User: The target is a GIY-YIG domain-containing protein from a Dehalococcoidia bacterium: MAKLRDTWLYELKDSNRIVYLGISNDPDDRVIQHRNAGKRFTHANVKSVALTRESAERREKEEIQRYQRQHGGRSPKYNRAKTY

The starting binder is a nanobody, numbered sequentially along its chain: QVQLVESGGGSVQAGGSLRLSCAASGSISSFYTVGWFRQAPGKEREGVAALSIRTLLRYYANSVKGRFTVSLDNAKNTVYLQMNSLKPEDTALYYCAASSRYSRYDLLDDGFSYWGQGTQVTVSA

Predicted complex (target, then binder):
């Protein structure tokens, strides 16, 4: 069976600052969940084409690591604690 | 029945800016996604940018990231495409399109059922 490409990398931004990086097979629904959990952001962007889950997980890790290199080792605000 | 009408096209020199408008005759909130597509002469139509109406989730073709911004003015029932740092290769007929299905993340036109007539953008070297 061909590997399913049903997962997207996305970001939440507060103005120009990335506050969350994640993956989802339904980023739209995940953005609603983040708002319902009380997270503050001004907009969201899809960051990738559709990927297999495995590729998306690899990309998520790479993008968080890139953020950390640019921010003194810190993760985006909402990647540091559980988000419910 | 909802109709989409594009406006704001024109001619500019490379490096310039244009703002395209897509006005809906009915409630734009009845759609899940509104997108911008373009077709240059002799080329296939390609997706440029899209916006989820409910969440304002945005996505862009790689060729326009950082230069183009899609946005919604719900009160005016209008979606905008702000095009900055325009290049000759951005020359095309630009279409507004809408989908009544949930979420379009891939900029493929086969999920879009409502289409405008198009507005021409010409960028001179």

How does it sit?

Reply: It leans on CDR2 and CDR3. Binder S52, T55, S103 and Y105 all hydrogen-bond to the target's helical D28. Binder L57 lies between that helix and target strand residues A44 to V46, while the backbone of binder R58 pairs with the strand. All structures and outcomes here are computed, not measured.

User: Each trial alters the best binder so far, the parent. The first substitution is S52E, at the serine bonded to target D28. Is it bad news for binding?

Reply: Yes, predicted binding is far worse, with no reliable pose. Glutamate probably puts a repelling charge beside D28, so the parent stays.

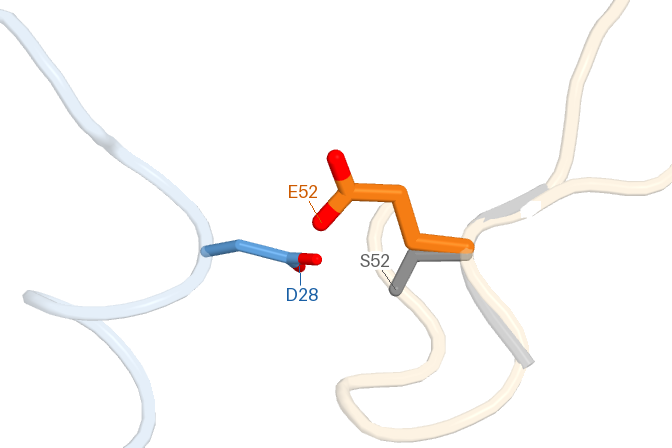
S52E overlaid on the parent's pose near target D28, with the old side chain gray, the new one orange and target residues blue. Throughout, dashed lines are the polar contacts of just the one model drawn; a bond that most other predictions lack is treated as absent in the text.

User: R104 in CDR3 has no steady target contact. What does R104G do to affinity?

Reply: It raises predicted affinity and is carried forward. Glycine makes no contact either, and binder S103 loses its bond to target D28, so the contacts don't explain the gain.

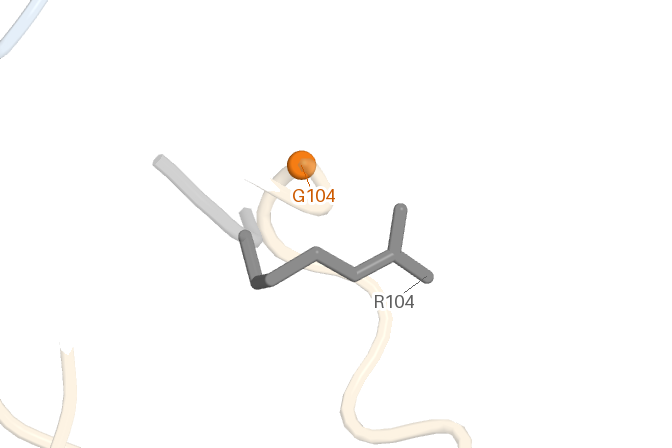
R104G, with no target residue close enough to draw.

User: T55 bonds to target D28 and rests against D28, V31 and I32. Might T55E bind more poorly?

Reply: Yes, much poorer binding is expected, and no convincing pose emerges. A longer, negative side chain probably suits neither the tight space nor the nearby aspartate.

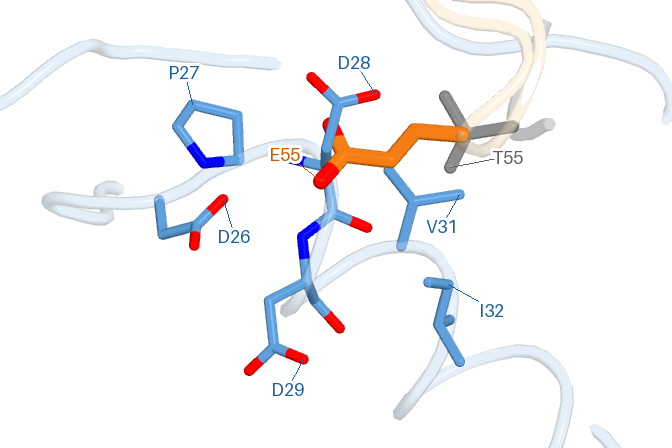
T55E overlaid on the parent's pose, near target D28, V31 and I32.

User: Next come L56M, L57R and R58L. L56 grazes target A44, L57 touches P27, D28 and A44 to V46, and R58 lies against H43 while pairing with the strand. Is this bad for binding?

Reply: Yes, the prediction is far worse, without a dependable pose. Burying arginine in leucine's largely nonpolar site could be costly, but no substitution is isolated.

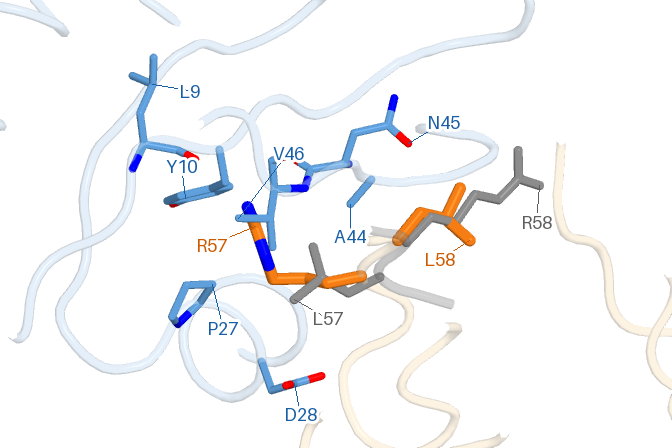
L57R and R58L overlaid on the parent's pose, near target P27, D28 and A44 to V46.

User: What do Y32L, R54E and Y105H do together? Binder Y32 has no steady contact, R54 brushes target I32, and Y105 touches W8, P27 and V46 while bonding to D28.

Reply: They lower predicted affinity sharply, leaving the pose uncertain. Shrinking Y105 or adding negative charge near an acidic helix could each contribute.

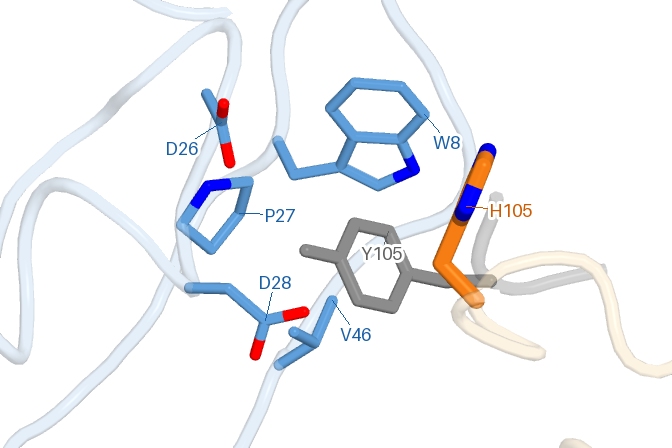
Y105H with target W8, D26, P27, D28 and V46.

User: Might Y105V alone, replacing that same well-connected tyrosine, bind more poorly?

Reply: Yes, far weaker binding is expected. Valine still touches target W8 and V46, but loses P27 and the bonds to D28's side chain and backbone. Tyrosine's reach and hydroxyl both seem to matter.

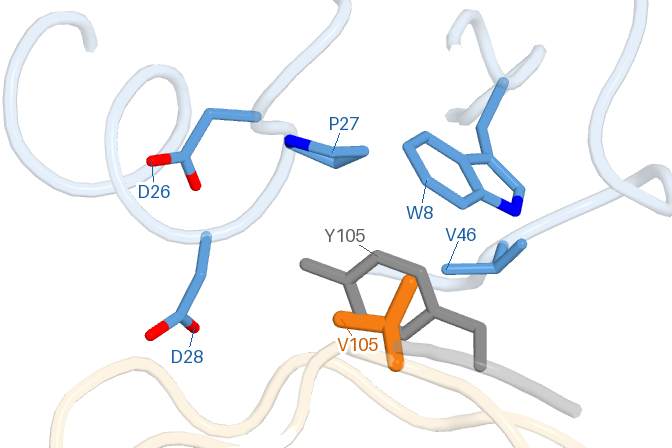
Y105V with target W8, D26, P27, D28 and V46.

User: T55 sits on the target helix, R58 on the strand and L57 between them. Are T55D, L57I and R58N together bad news?

Reply: Yes, modelled binding falls steeply, with no trustworthy pose. Aspartate may be repelled by target D28, echoing T55E, though the other substitutions could share the blame.

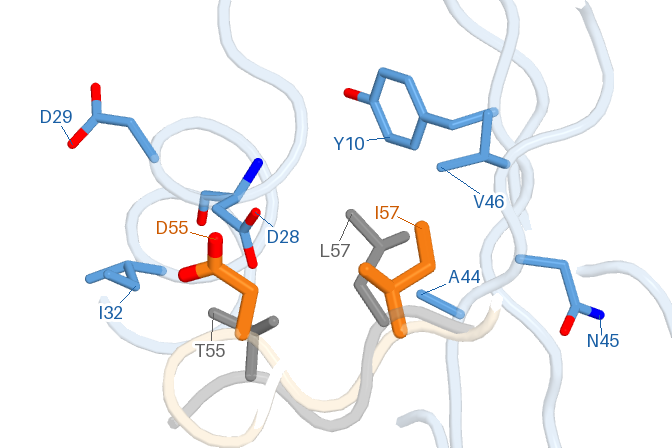
L57I and T55D overlaid on the parent's pose, near target D28, I32 and A44 to V46.

User: R54 skims target I32, while L57 and R58 line the strand. What do R54V, L57V and R58I do to affinity?

Reply: Predicted affinity drops greatly, and the pose is unresolved. Valine may be too short to fill leucine's site, but the trio can't be separated.

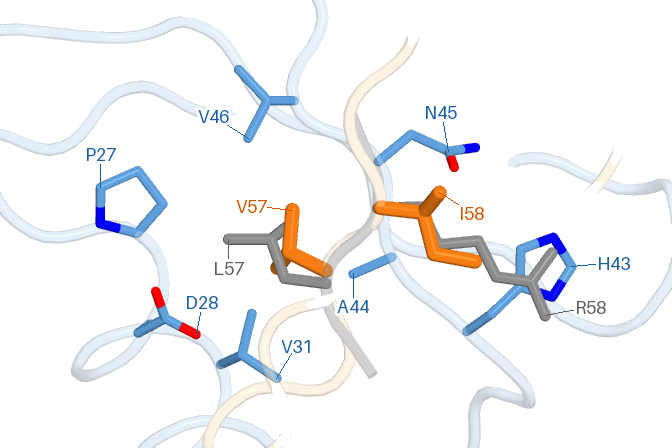
L57V and R58I overlaid on the parent's pose, near target P27, D28 and H43 to V46.

User: R58 rests on target H43, and its backbone bonds to A44 and V46. Might R58W bind more poorly?

Reply: Yes, it should bind far more poorly, with no credible pose. The bulky, rigid ring may obstruct the backbone pairing.

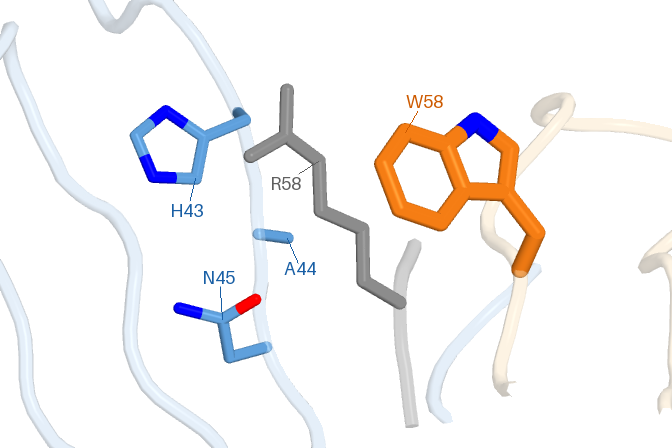
R58W with target H43, A44 and N45.

User: Y102 in CDR3 only just reaches target W8. Is Y102K bad for binding?

Reply: No, predicted binding is far better, and this becomes the parent. Lysine forms a salt bridge with target D26, so a marginal contact gives way to a charge pair, the likely source of the gain.

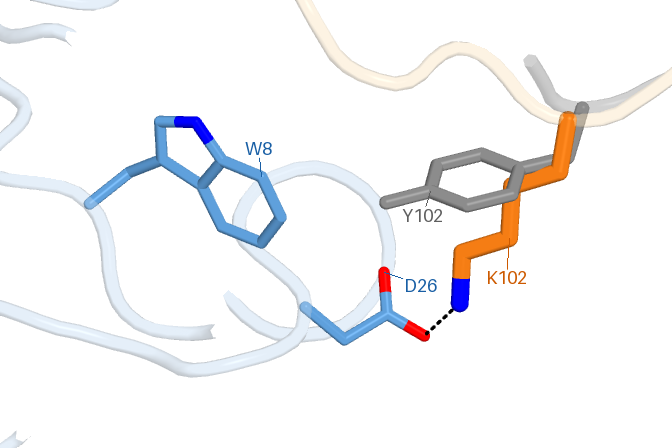
Y102K with target W8 and D26.

User: In this parent, R58 hydrogen-bonds to target H43 and N45 besides pairing with the strand. What does R58S do?

Reply: Nothing meaningful; predicted affinity holds steady, and the parent stays. Serine loses H43 but keeps the pairing with A44 and V46, and bonds to N45 and A44's backbone. Arginine's length and charge appear dispensable.

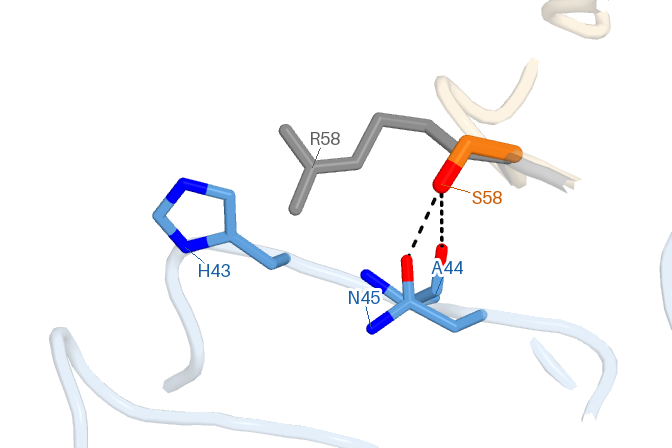
R58S with target H43, A44 and N45.

User: S52 and T55 bond to target D28, and K102 pairs with D26. Might S52N, T55R and K102H together bind more poorly?

Reply: Yes, much poorer binding is predicted, with no settled pose. Mostly neutral histidine would probably forfeit the salt bridge, and the other two may crowd the helix.

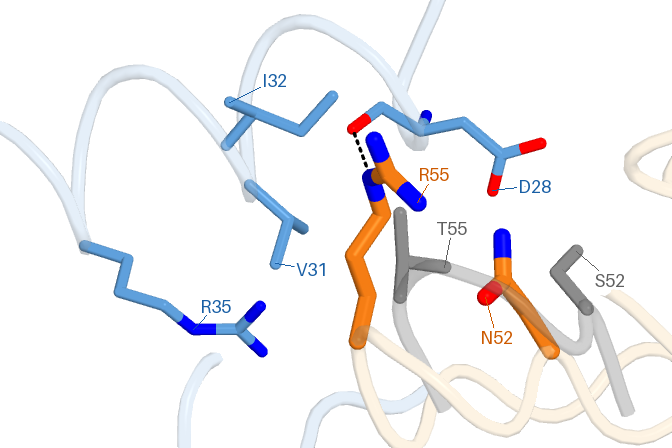
T55R and S52N with target D28, V31, I32 and R35.

User: Binder Y32 lacks steady contacts, S52 bonds to target D28, and R58 follows the strand. Are Y32A, S52R and R58S bad news?

Reply: Yes, predicted binding is worse. R52 makes a salt bridge with D28 and S58 keeps the strand pairing, but binder Y59 loses target V46. Since R58S alone is neutral, arginine's bulk at 52 or the loss of Y32's ring may be responsible.

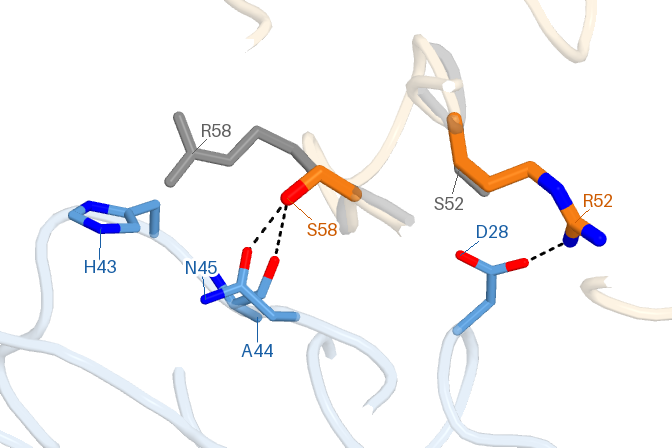
R58S and S52R with target D28, H43, A44 and N45.

User: G111 in CDR3 makes no steady contact. What does G111D do to affinity?

Reply: Predicted affinity is about the same, so it isn't kept. Aspartate makes no contact either, and its charge is probably too distant to matter.

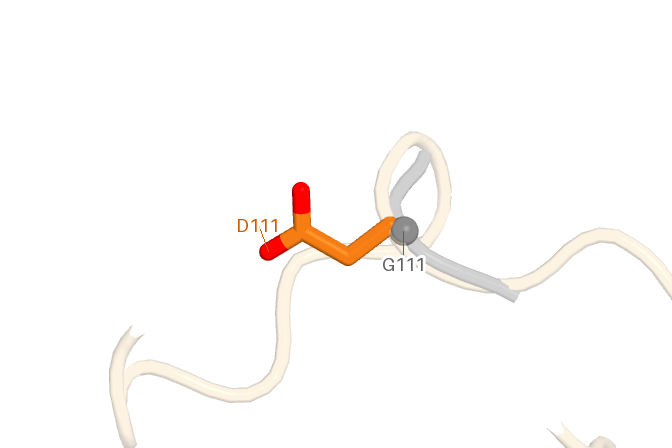
G111D, with no target residue near enough to draw.

User: Might Y32F, at that CDR1 tyrosine without steady contacts, bind more poorly?

Reply: No, binding should be similar. Phenylalanine touches target D28, evidently to little benefit, and the parent stays.

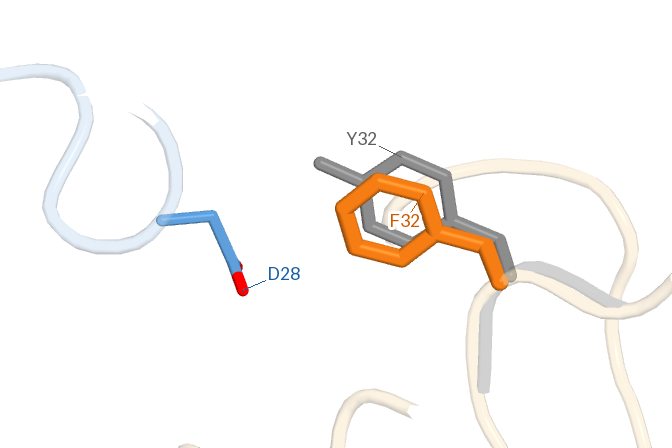
Binder Y32F with target D28.

User: Is Y32I, at the same unengaged position, bad for binding?

Reply: Neither good nor bad in the prediction, so the tyrosine remains. Isoleucine makes no steady contact, and an aromatic ring seems unnecessary here.

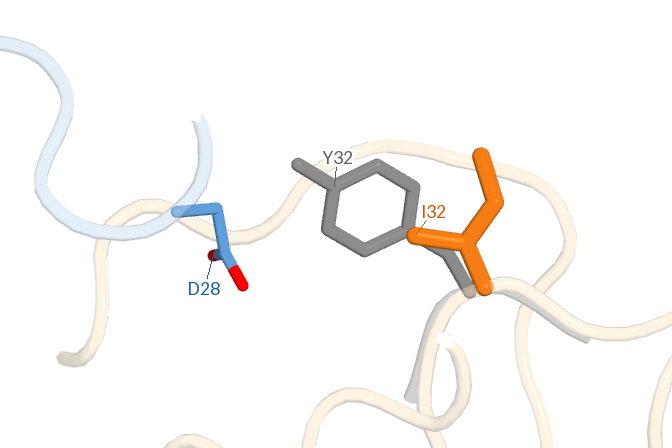
Binder Y32I with target D28.

User: T55 bonds to target D28 and touches V31 and I32, R58 pairs with the strand, and L108 has no steady contact. What do T55A, R58S and L108P do?

Reply: They raise predicted affinity, and all are kept. A55 loses the D28 bond but still fits against D28, V31 and I32, and its backbone bonds to target R35. S58 preserves the pairing, P108 makes no steady contact, and binder Y105 now also presses against D28. R58S alone is neutral, so the gain may come from a snugger helix fit, a stiffer CDR3 or the combination.

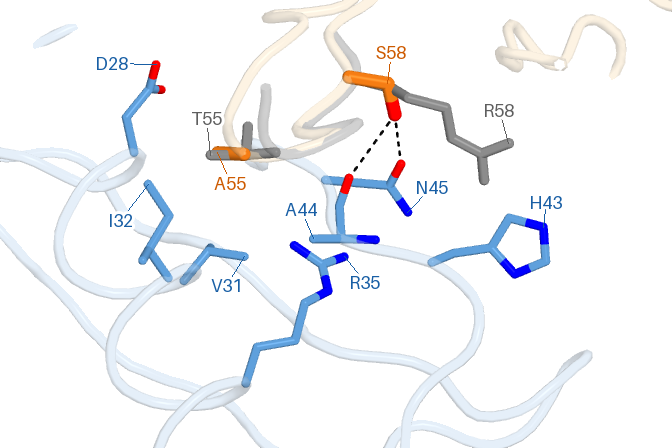
R58S and T55A with target D28, V31, I32, R35 and H43 to N45.

User: Which design is best overall?

Reply: The one carrying T55A, R58S, Y102K, R104G and L108P: QVQLVESGGGSVQAGGSLRLSCAASGSISSFYTVGWFRQAPGKEREGVAALSIRALLSYYANSVKGRFTVSLDNAKNTVYLQMNSLKPEDTALYYCAASSRKSGYDLPDDGFSYWGQGTQVTVSA

It is predicted to bind far better than the start, with a confidently modelled interface.

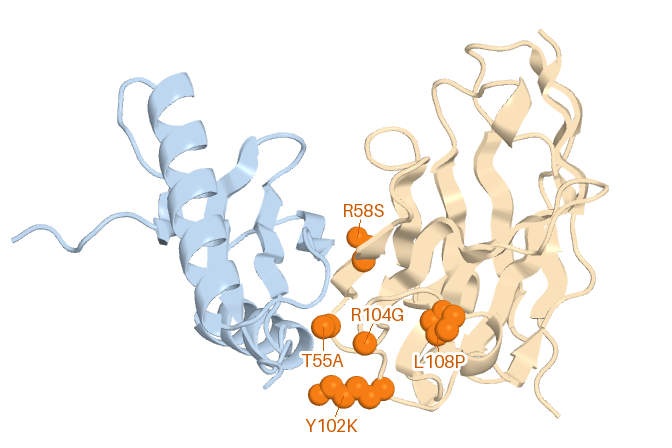
The final complex, with the target pale blue, the binder pale orange and side chains differing from the start as orange spheres.

User: What does this target want from a binder?

Reply: The predictions favor a positive side chain at binder 102 to meet target D26, and tyrosine at 105 to cover W8, P27 and V46 while bonding to D28. Against the helix they favor small, uncharged residues: serine at 52, and alanine or threonine at 55.

Leucine at 57 spans helix and strand, and every variant replacing it fares far worse, though always alongside other substitutions. Position 58 needs to keep its backbone paired with target A44 and V46, as arginine and serine both do, with binder Y59 resting on V46.

The predictions disfavor acidic residues at 52 or 55, tryptophan at 58 and valine at 105. Positive charge near the acidic helix is no guarantee either, since the variants with arginine at 52 or 55 both lose ground. Binder positions 32 and 111 appear more forgiving.